This antibody fragment was built against IscR, a bacterial transcription regulator that senses iron-sulfur clusters. The starting design was a paired heavy and light chain that settled on a mostly helical face of the target, with both chains sharing the work. The structures and the outcomes below are all computed, so read every effect as a likely but unverified prediction from a model.

Target, IscR (possibly one domain of it): MKLTSRGRYAVTAILDIALHGKDMPVSLADISDRQAISLSYLEQLFAQLRREGLVHSVRGPGGGYQLGKSVEEINVGMIIAAVNESVDLSKCKGNGNCSNNSRCLTHSLWERLENQIEQYLHTITLAELVEENSDHDCETSHCHDHHH
Starting design, heavy chain then light chain: VH: DVQLQESGPSLVKPSQTLSLTCSVTGDSILFAQNSWIRKFPGNRLEYMGYVKSLGTTNYNPSLKSRISITRDTSKNQYYLDLNSVTTEDTATYYCANLLNYYWGQGTLVTVSA VL: DIVLTQSPATLSVTPGNSVSLSCRASQSKNLILHWYQQKSHESPRLLIKFGYKRSSGIPSRFSGSGSGTDFTLSINSVETEDFGMYFCQQYLKDSSTFGGGTKLEIK

Backbone model:
């Protein structure tokens, strides 16, 4: 099974905003530079992400994008769904008619795997991804102040 | 096509063990979360527990002293044993695969003297 | 344990009208929440996955929304076949719980 670049780039771009955009909106140009994703591709992804409310745009000088929901409310499953990427491991695309109006021999196997992956991705919050990138080592104002 | 079918007694006396079988066709139980759910009179649903790969179980804490969920992969069946039943255990019992969203049709079990 | 509170308990509606059913979780962590329909003498039928994603074969008049702890199932232009019970379900690693249900009945 292989996720496409759309899903990976969408998750990477939103995570970049979560890491670098706490105080200010993040421009797509900055994301493009940091993450090596073409600006035109980011524009396509962000049109979809904005439509689903995962980000919102800020106009004007110093504008860009901000998260549309808190990092605890956004999960990887939502991001991937927003850019119209699905986990589809069977040629039947989940309709049960793989060949000659019948299910393929392994349809149930791929359906189980697709469902497990989809559920797993919906359990991974953006907050968890922020935590895994340890250079953002605090979620509150008390980071680094405990031992002076 | 995946089908789950419950079987077992429809009447059990208080203090006995309720024993049910779920027979699964069209898919293997090997890697599924093979679950039991029950519906009480009044339409409240209660998750009871599951058994999955390697025989690993998870039980609702309210039942953990009385419940056992086991499987026989060679028959593609899994089982519910609920010990020391009372009239409060009267319910429709469903086997289900909650990960893949398959449900059996349910079987009503009445507990009465 | 997570408690799912569904409201209203009963909802009477004339066919053709639209309704919304509520499910509230007792905790604010990111939930896996599903909506099921159960008609009399039938097993539960999956309607909406993850709070928003319509399951295969479900009519477009059913939709789900919400996040965090507050979720809504909407039925546009209720049809006579839609009457029955509606349950929300959360699915977590070590537990699964169901809401108390909403009965959708003909007015």
């Amino acid at each position: 099974m292989k996720l496409t670049s759309r899903g990976r780039y969408a998750v990477t771009a939103i995570l970049d905003i979560a890491l670098h955009g706490k105080d200010m909106p993040v421009s797509l140009a900055d994301i493009s530079d940091r993450q090596a994703i073409s600006l035109s591709y980011l524009e396509q992804l962000f049109a979809q992400l904005r439509r689903e409310g995962l980000v919102h745009s800020v106009r004007g000088p110093g504008g860009g994008y901000q998260l549309g929901k808190s990092v605890e409310e956004i999960n990887v499953g939502m991001i991937i769904a927003a850019v119209n990427e699905s986990v589809d491991l069977s040629k039947c695309k989940g309709n049960g008619n793989c060949s000659n109006n019948s299910r393929c021999l392994t349809h149930s196997l791929w359906e189980r795997l697709e469902n497990q992956i989809e559920q797993y991705l919906h359990t991974i919050t953006l907050a968890e991804l922020v935590e895994e990138n340890s250079d953002h080592d605090c979620e509150t104002s008390h980071c680094h102040d405990h031992h002076h | 096509d995946v089908q789950l079918q419950e079987s077992g007694p429809s009447l059990v006396k208080p203090s006995q063990t309720l024993s049910l079988t779920c027979s699964v066709t069209g898919d293997s139980i090997l890697f599924a979360q093979n679950s039991w759910i029950r519906k009480f009179p009044g339409n409240r649903l209660e998750y009871m527990g599951y058994v999955k790969s390697l025989g690993t179980t998870n039980y609702n804490p309210s039942l953990k002293s009385r419940i056992s969920i086991t499987r026989d992969t060679s028959k593609n069946q899994y089982y519910l044993d609920l010990n020391s039943v009372t009239t409060e255990d009267t319910a429709t019992y469903y086997c289900a695969n909650l990960l893949n969203y398959y449900w059996g049709q349910g079987t009503l079990v009445t507990v009465s003297a | 344990d997570i408690v799912l509170t569904q409201s209203p308990a009963t909802l009477s509606v004339t066919p053709g009208n639209s309704v919304s059913l509520s499910c509230r979780a007792s905790q604010s962590k990111n939930l896996i929440l599903h909506w099921y329909q159960q008609k009399s003498h039938e097993s539960p039928r999956l309607l909406i996955k993850f709070g928003y994603k319509r399951s295969s074969g479900i009519p477009s008049r059913f939709s789900g929304s919400g996040s965090g702890t507050d979720f809504t199932l909407s039925i546009n232009s209720v049809e006579t076949e839609d009457f029955g019970m509606y349950f929300c379900q959360q699915y977590l690693k070590d537990s699964s719980t169901f809401g108390g249900g909403t009965k959708l009945e003909i007015k």

Residues are numbered sequentially along each chain as shown, so the numbers will not match the usual antibody schemes.

The heavy chain came in with its first and third CDR loops. Heavy Asp27 formed a salt bridge with the target's Arg112 and packed against its Ser108. In the third loop, heavy Leu99 lay against the target's Gln116, heavy Asn100 against Arg112, and heavy Tyr101 and Tyr102 hydrogen-bonded to the target's Gln119 and Glu111.

The light chain covered the neighboring stretch of the target. Light Lys49 and Lys53 both formed salt bridges with the target's Glu118, light Phe50 packed on Glu118, Gln119 and His122, light Tyr52 packed on and hydrogen-bonded to His122, and light Ile32 sat against Gln119 and Thr123. Each step that follows changed one or two residues of the best design so far.

The first step was light Tyr91Glu, in the third CDR loop of the light chain. The tyrosine made only slight contact with the target's Gln119. The way I see it, light Tyr91Glu is predicted to be a non-event for binding, so the edit was not kept. The glutamate touched Gln119 just as lightly. With so little contact there before or after, there was probably little to lose.

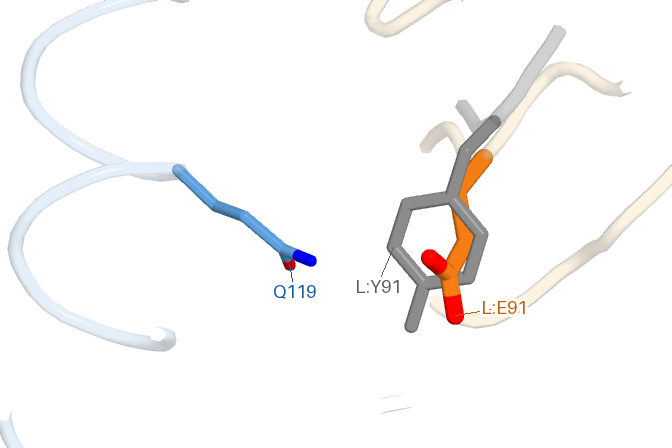
Light Tyr91Glu beside the target's Gln119, with the old side chain in gray, the new one in orange and the target residue in blue. The close-ups each come from a single predicted structure, whose polar contacts are dashed; the text counts only contacts that most of the models share.

Next came light Ile32Leu, in the first CDR loop of the light chain. The isoleucine packed on the target's Gln119 and Thr123. With the starting design as reference, the predicted affinity of the binder for the target increased after light Ile32Leu, and the edit was carried forward. The leucine kept both contacts and also reached the target's His122. The two side chains are equally greasy and nearly the same size, so the likely benefit was a better fit from the different branching.

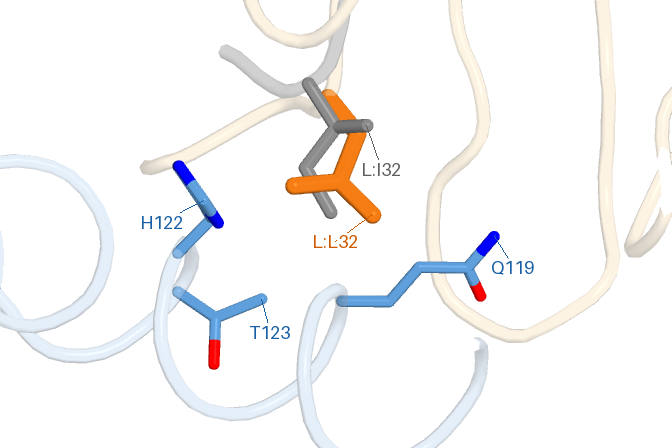
Light Ile32Leu with the target's Gln119, His122 and Thr123.

The third step was light Tyr52Arg, in the second CDR loop. In the best design so far, this tyrosine packed on the target's Met78 and His122 and hydrogen-bonded to His122. With light Tyr52Arg, the association of the binder with the target was predicted to deteriorate, and the edit was dropped. The model could not place the arginine reliably, so its contacts are unknown. A plausible reason is that a flexible, charged chain is a poor replacement for an aromatic ring resting on a methionine and a histidine.

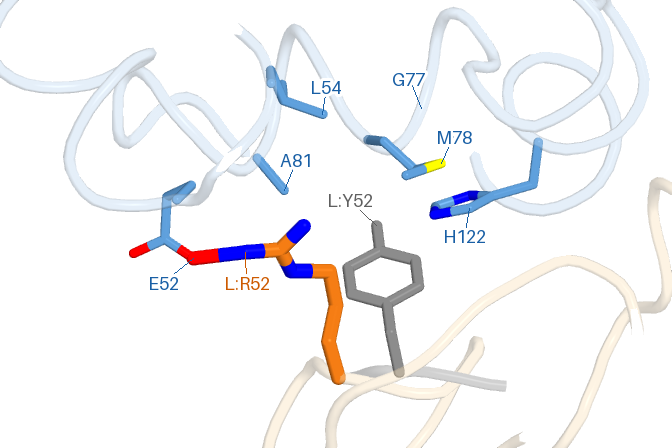
Light Tyr52Arg near the target's Gly77, Met78, Ala81 and His122.

Step four moved to the heavy chain's third CDR loop with heavy Tyr102Phe. The tyrosine hydrogen-bonded to the target's Glu111, and phenylalanine is the same ring without the hydroxyl. In the heavy Tyr102Phe variant, the predicted interaction with the target was preserved, and the best design so far stayed as it was. The phenylalanine only grazed Glu111. The hydrogen bond drawn in the model therefore seems to have contributed little.

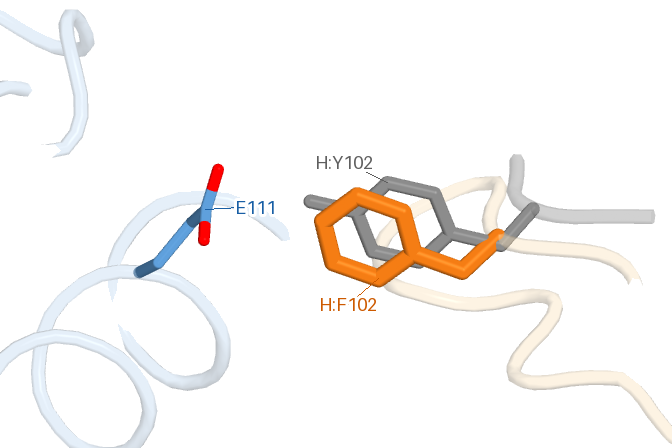
Heavy Tyr102Phe facing the target's Glu111.

The fifth step tried the same position again, this time with heavy Tyr102Asn. The residue being replaced was the same tyrosine, with its hydrogen bond to the target's Glu111. The heavy Tyr102Asn form of the binder was predicted to grip the target just as tightly, with no gain to carry forward. The much smaller asparagine had no lasting contact with the target at all. Losing the ring as well as the hydroxyl made no clear difference, which suggests that this position is tolerant.

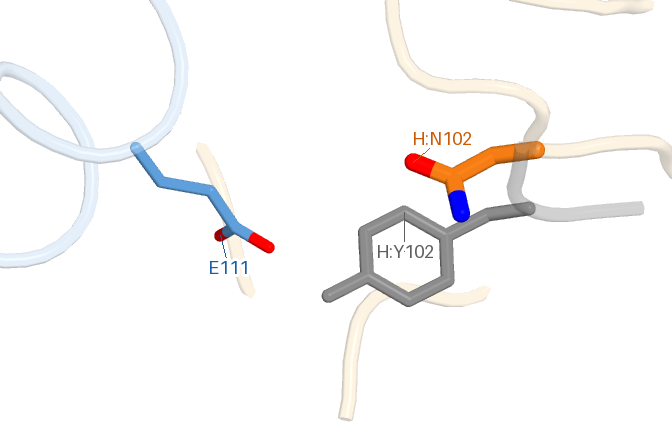
Heavy Tyr102Asn facing the target's Glu111.

Step six went back to the light chain's third loop with light Tyr91Arg, again replacing the tyrosine that only skimmed the target's Gln119. Light Tyr91Arg was predicted to be neutral for binding, and it was not adopted. This happened even though the arginine gained a modelled hydrogen bond to Gln119. Such a bond at an exposed spot may be offset by the cost of pulling a charged side chain out of water.

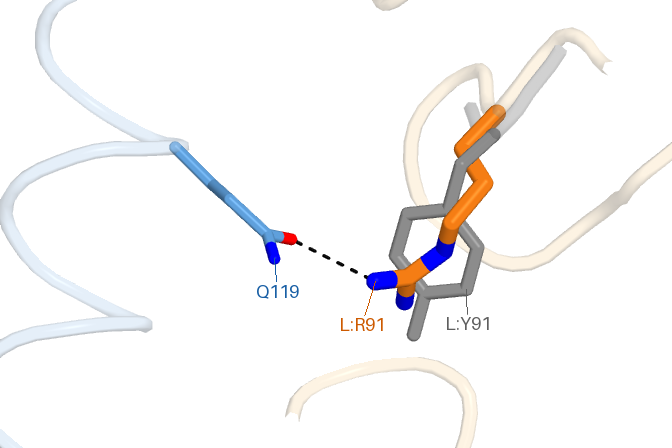
Light Tyr91Arg reaching toward the target's Gln119.

The seventh step made two edits together in the light chain's second loop, light Phe50Tyr and light Tyr52Phe, in effect swapping two neighboring aromatics. Light Phe50 packed on the target's Glu118, Gln119 and His122, while light Tyr52 packed on Met78 and His122 and hydrogen-bonded to His122. The way I see it, the pair is predicted to be a large loss for binding, and it was discarded. Neither new side chain could be placed with confidence. The swap puts a hydroxyl where there was none and removes one that had a partner, but this step cannot say which edit did the harm.

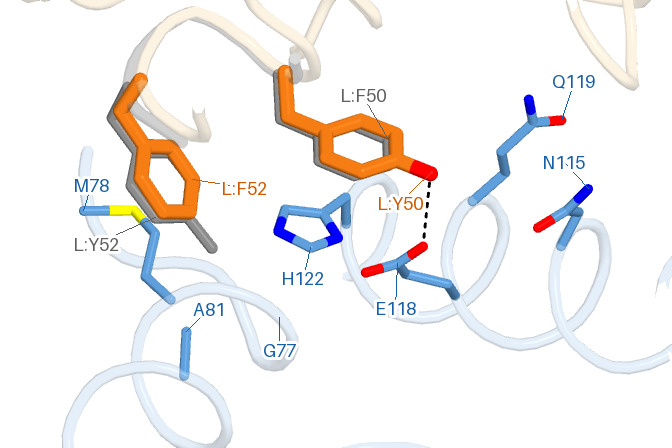
Light Phe50Tyr and light Tyr52Phe among the target's Met78, Glu118, Gln119 and His122.

Step eight was light Lys49Asn, at a framework position whose lysine formed a salt bridge with the target's Glu118. With the best design so far as reference, predicted affinity decreased after light Lys49Asn, so the lysine stayed. The asparagine held no stable contact with the target, and a hydrogen bond between heavy Asn100 and the target's Asn115 disappeared as well. The simplest reading is charge: asparagine is neutral and shorter, and cannot pair with a glutamate as lysine does.

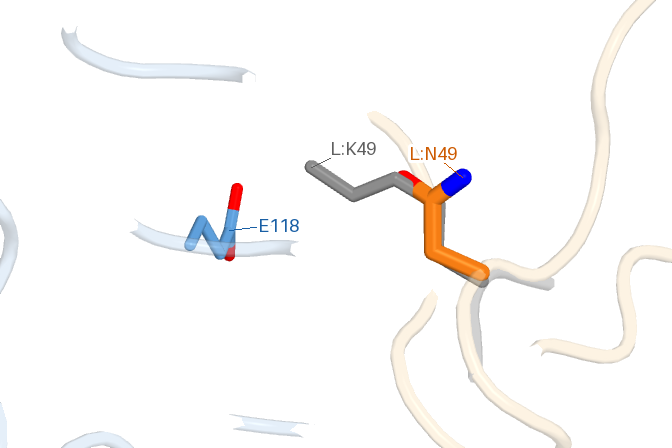
Light Lys49Asn opposite the target's Glu118.

The ninth step combined light Tyr52Phe with light Tyr91Arg. As before, light Tyr52 packed on the target's Met78 and His122 and hydrogen-bonded to His122, while light Tyr91 brushed Gln119. With the two edits together, the association of the binder with the target was predicted to deteriorate badly, and neither was kept. Neither new residue had a trustworthy position. Light Tyr91Arg had been neutral alone, so suspicion falls on the lost hydroxyl at position 52, although light Tyr52Phe was never tested by itself.

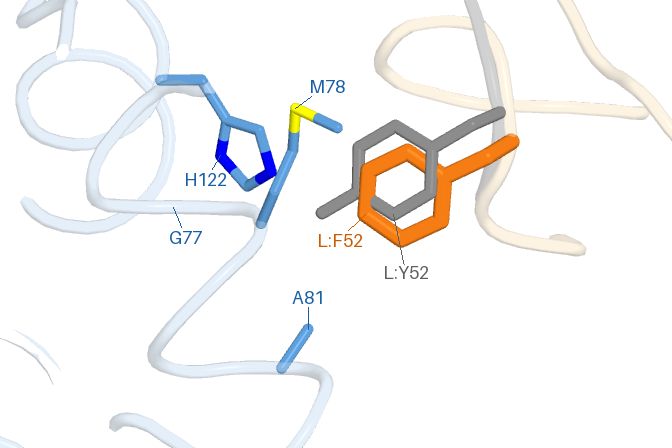
Light Tyr52Phe near the target's Gly77, Met78, Ala81 and His122.

Step ten was light Ser96Ala, in the light chain's third CDR loop. The serine had no stable contact with the target. In the light Ser96Ala variant, the interaction with the target was predicted to be strengthened, and the edit joined the best design so far. The alanine did not contact the target either, so the contacts do not explain the gain. An indirect effect within the antibody is possible, but nothing here shows one.

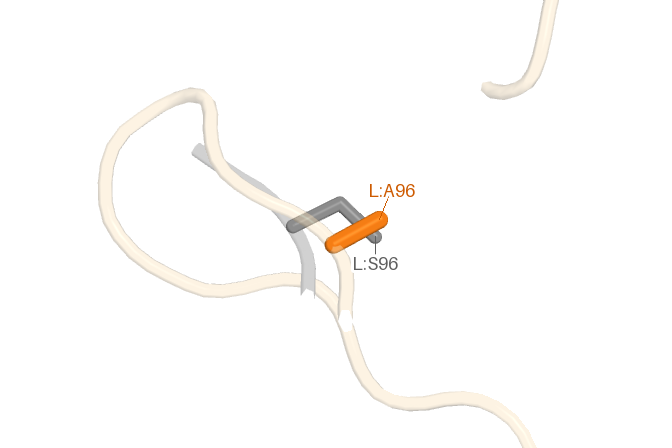
Light Ser96Ala, with no target residue close enough to be drawn.

Step eleven was heavy Leu99Tyr, in the heavy chain's third loop. At this stage the leucine's backbone made a hydrogen bond to the target's Gln119. The heavy Leu99Tyr form of the binder was predicted to grip the target less tightly, and the leucine was retained. The backbone hydrogen bond survived the change, so the side chain is the likelier culprit. Tyrosine is bulkier and more polar than leucine, and may simply have fitted less well.

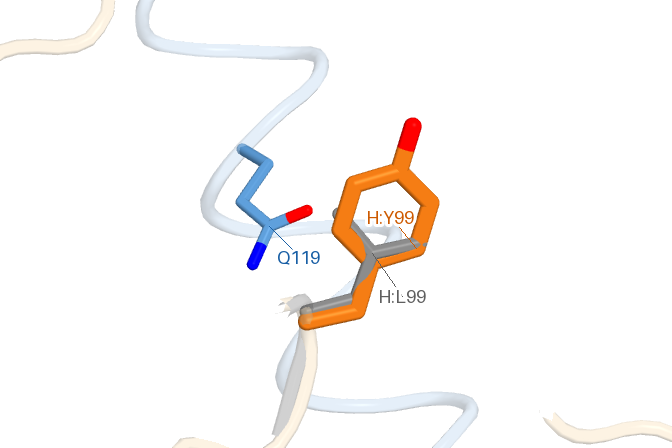
Heavy Leu99Tyr beside the target's Gln119.

The twelfth step paired heavy Leu54Ser, in the heavy chain's second CDR loop, with light Leu31Ala, in the light chain's first. Neither leucine had a steady contact with the target. Together, the two edits were predicted to be favorable for binding, and both were carried forward. Heavy Ser54 still made no stable contact, light Ala31 just grazed the target's His122 and Thr123, and heavy Asn100 no longer packed on Arg112. Both edits trimmed a greasy side chain that had no firm partner on the target, which may have helped, but the gain cannot be divided between them.

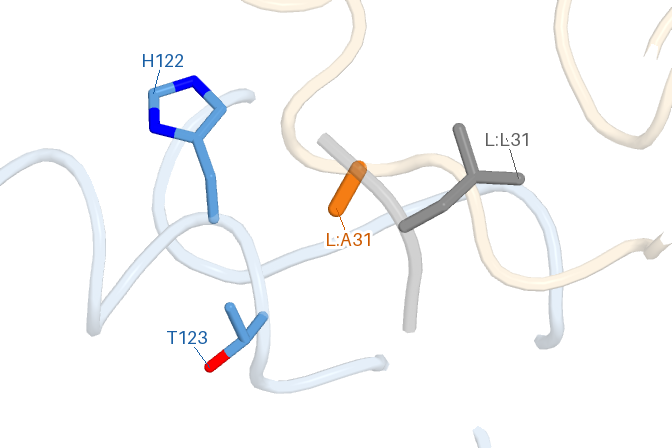
Light Leu31Ala near the target's His122 and Thr123, with the old binder laid onto the new pose.

Step thirteen also made two edits, heavy Asn100Thr and light Leu32Ser. Heavy Asn100 hydrogen-bonded to the target's Asn115, and light Leu32 packed on Gln119 and Thr123. The way I see it, this pair is predicted to be a large loss for binding, so both original residues stayed. Heavy Thr100 packed on Arg112 instead, and light Ser32 made only faint contact with Gln119, His122 and Thr123. Nearby, heavy Leu99 shifted its backbone hydrogen bond from Gln119 to Asn115 and packed on Gln116, while light Tyr91 packed on Gln119. A small, polar serine would be expected to fill the greasy leucine's place poorly, but the share owed to each edit is unknown.

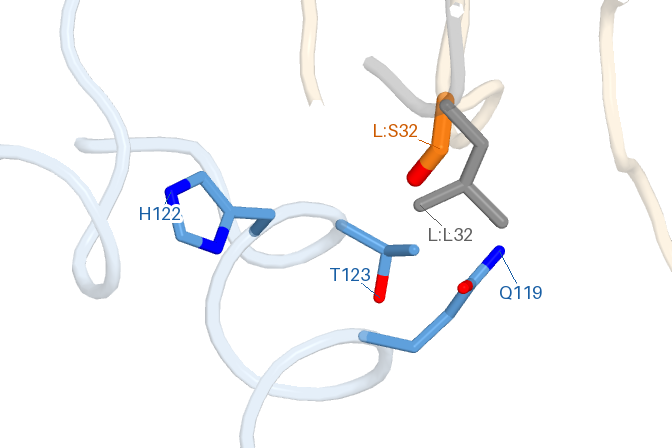
Light Leu32Ser with the target's Gln119, His122 and Thr123.

Step fourteen was heavy Asn100Trp, replacing the same asparagine and its hydrogen bond to the target's Asn115. With the best design so far as reference, predicted affinity decreased sharply after heavy Asn100Trp, and the edit was rejected. The tryptophan packed on Glu111 and Arg112, and heavy Leu99 gained a backbone hydrogen bond to Asn115, but heavy Tyr102 lost its bond to Glu111. The likely problem is size, with a large ring forced into a spot that had suited a small polar side chain.

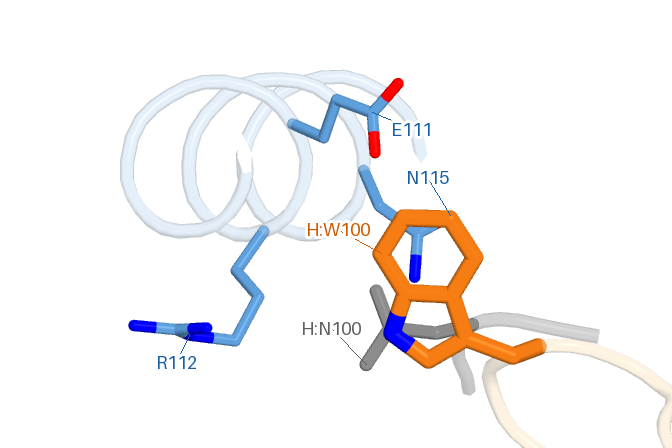
Heavy Asn100Trp near the target's Glu111, Arg112 and Asn115.

The fifteenth step was heavy Tyr101Ile. This tyrosine, also in the heavy chain's third loop, hydrogen-bonded to the target's Gln119. With heavy Tyr101Ile, the association of the binder with the target was predicted to deteriorate severely, and the tyrosine was kept. The isoleucine merely grazed Asn115, and the neighboring backbone hydrogen bond from heavy Leu99 to Gln119 vanished too. Isoleucine has no polar group with which to replace the tyrosine's hydrogen bond.

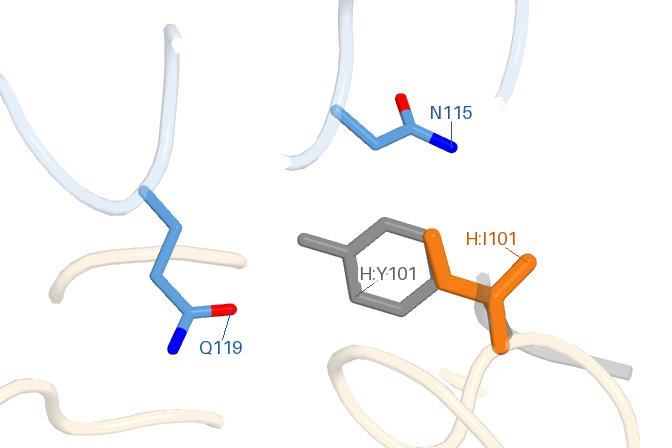
Heavy Tyr101Ile near the target's Asn115 and Gln119.

Step sixteen was heavy Gly26Asn, in the heavy chain's first CDR loop, where the glycine lightly touched the target's Arg103 and Ser108. In the heavy Gly26Asn variant, the predicted interaction with the target was preserved, and the glycine remained. The asparagine kept only a faint contact with Ser108. The added polar side chain found no firm partner, which fits the lack of change.

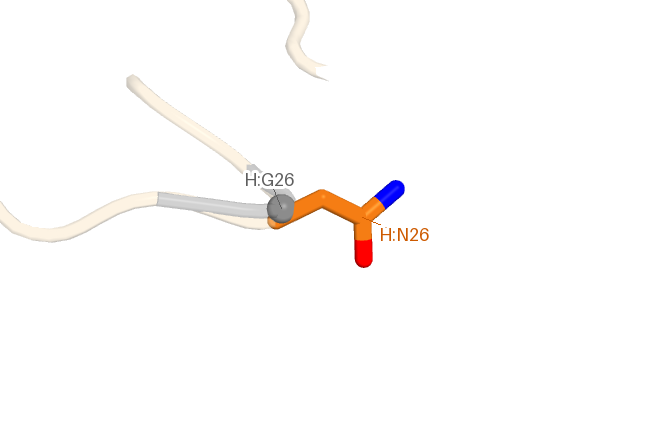
Heavy Gly26Asn, with no target residue close enough to be drawn.

The seventeenth step was heavy Tyr101His, at the tyrosine that hydrogen-bonded to the target's Gln119. The heavy Tyr101His form of the binder was predicted to grip the target far less tightly, and it was not kept. The histidine had no lasting contact with the target. It is aromatic and polar, but smaller than tyrosine and without the hydroxyl, so it probably could not stand in for it.

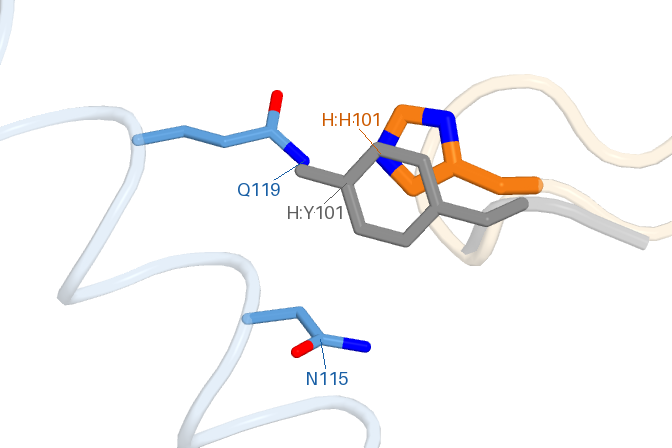
Heavy Tyr101His near the target's Asn115 and Gln119.

That was the last step. The best design overall was the one reached at step twelve, carrying light Ile32Leu, light Ser96Ala, heavy Leu54Ser and light Leu31Ala. It was predicted to bind far better than the starting design, with moderate confidence in the modelled interface.

Final design, heavy chain then light chain: VH: DVQLQESGPSLVKPSQTLSLTCSVTGDSILFAQNSWIRKFPGNRLEYMGYVKSSGTTNYNPSLKSRISITRDTSKNQYYLDLNSVTTEDTATYYCANLLNYYWGQGTLVTVSA VL: DIVLTQSPATLSVTPGNSVSLSCRASQSKNALLHWYQQKSHESPRLLIKFGYKRSSGIPSRFSGSGSGTDFTLSINSVETEDFGMYFCQQYLKDSATFGGGTKLEIK

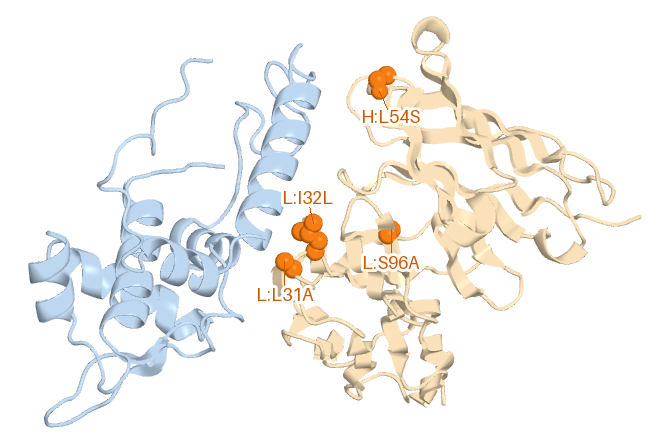
The whole final complex, with the target in pale blue, the binder in pale orange and the side chains that differ from the start as orange spheres.

What does this face of IscR want from a binder? The predictions favor a tyrosine at heavy 101, hydrogen-bonded to the target's Gln119; neither a greasy nor a smaller aromatic replacement sufficed. Beside it, they favor leucine over tyrosine at heavy 99, and a small polar asparagine at heavy 100, where tryptophan looked very costly. Threonine at heavy 100 was tried only alongside another edit, so its own effect is open.

On the light chain, the predictions favor a lysine at position 49 to answer the target's Glu118, and a leucine at position 32 against Gln119 and Thr123. Serine at position 32 looks unwise, though it was tested only in a pair. Tyrosine at position 52 appears to need both its ring and its hydroxyl beside Met78 and His122: arginine was worse, and phenylalanine featured in two pairs that failed badly. Light Phe50 was changed only in one of those pairs, so its own importance is unsettled. Heavy Asp27 and light Lys53 make sensible charge pairs with Arg112 and Glu118, but were never tested.

Other positions look forgiving. Heavy 102, heavy 26 and light 91 took their edits without clear change, even when a hydrogen bond was lost or gained, so a modelled contact is not proof of a contribution. Away from the main contacts, trimming light Ser96 to alanine was predicted to help, as was trimming heavy Leu54 and light Leu31 together, for reasons the contacts leave mostly unexplained. The main things to avoid are bulk at heavy 99 and 100, loss of the tyrosine at heavy 101, and loss of the positive charge at light 49.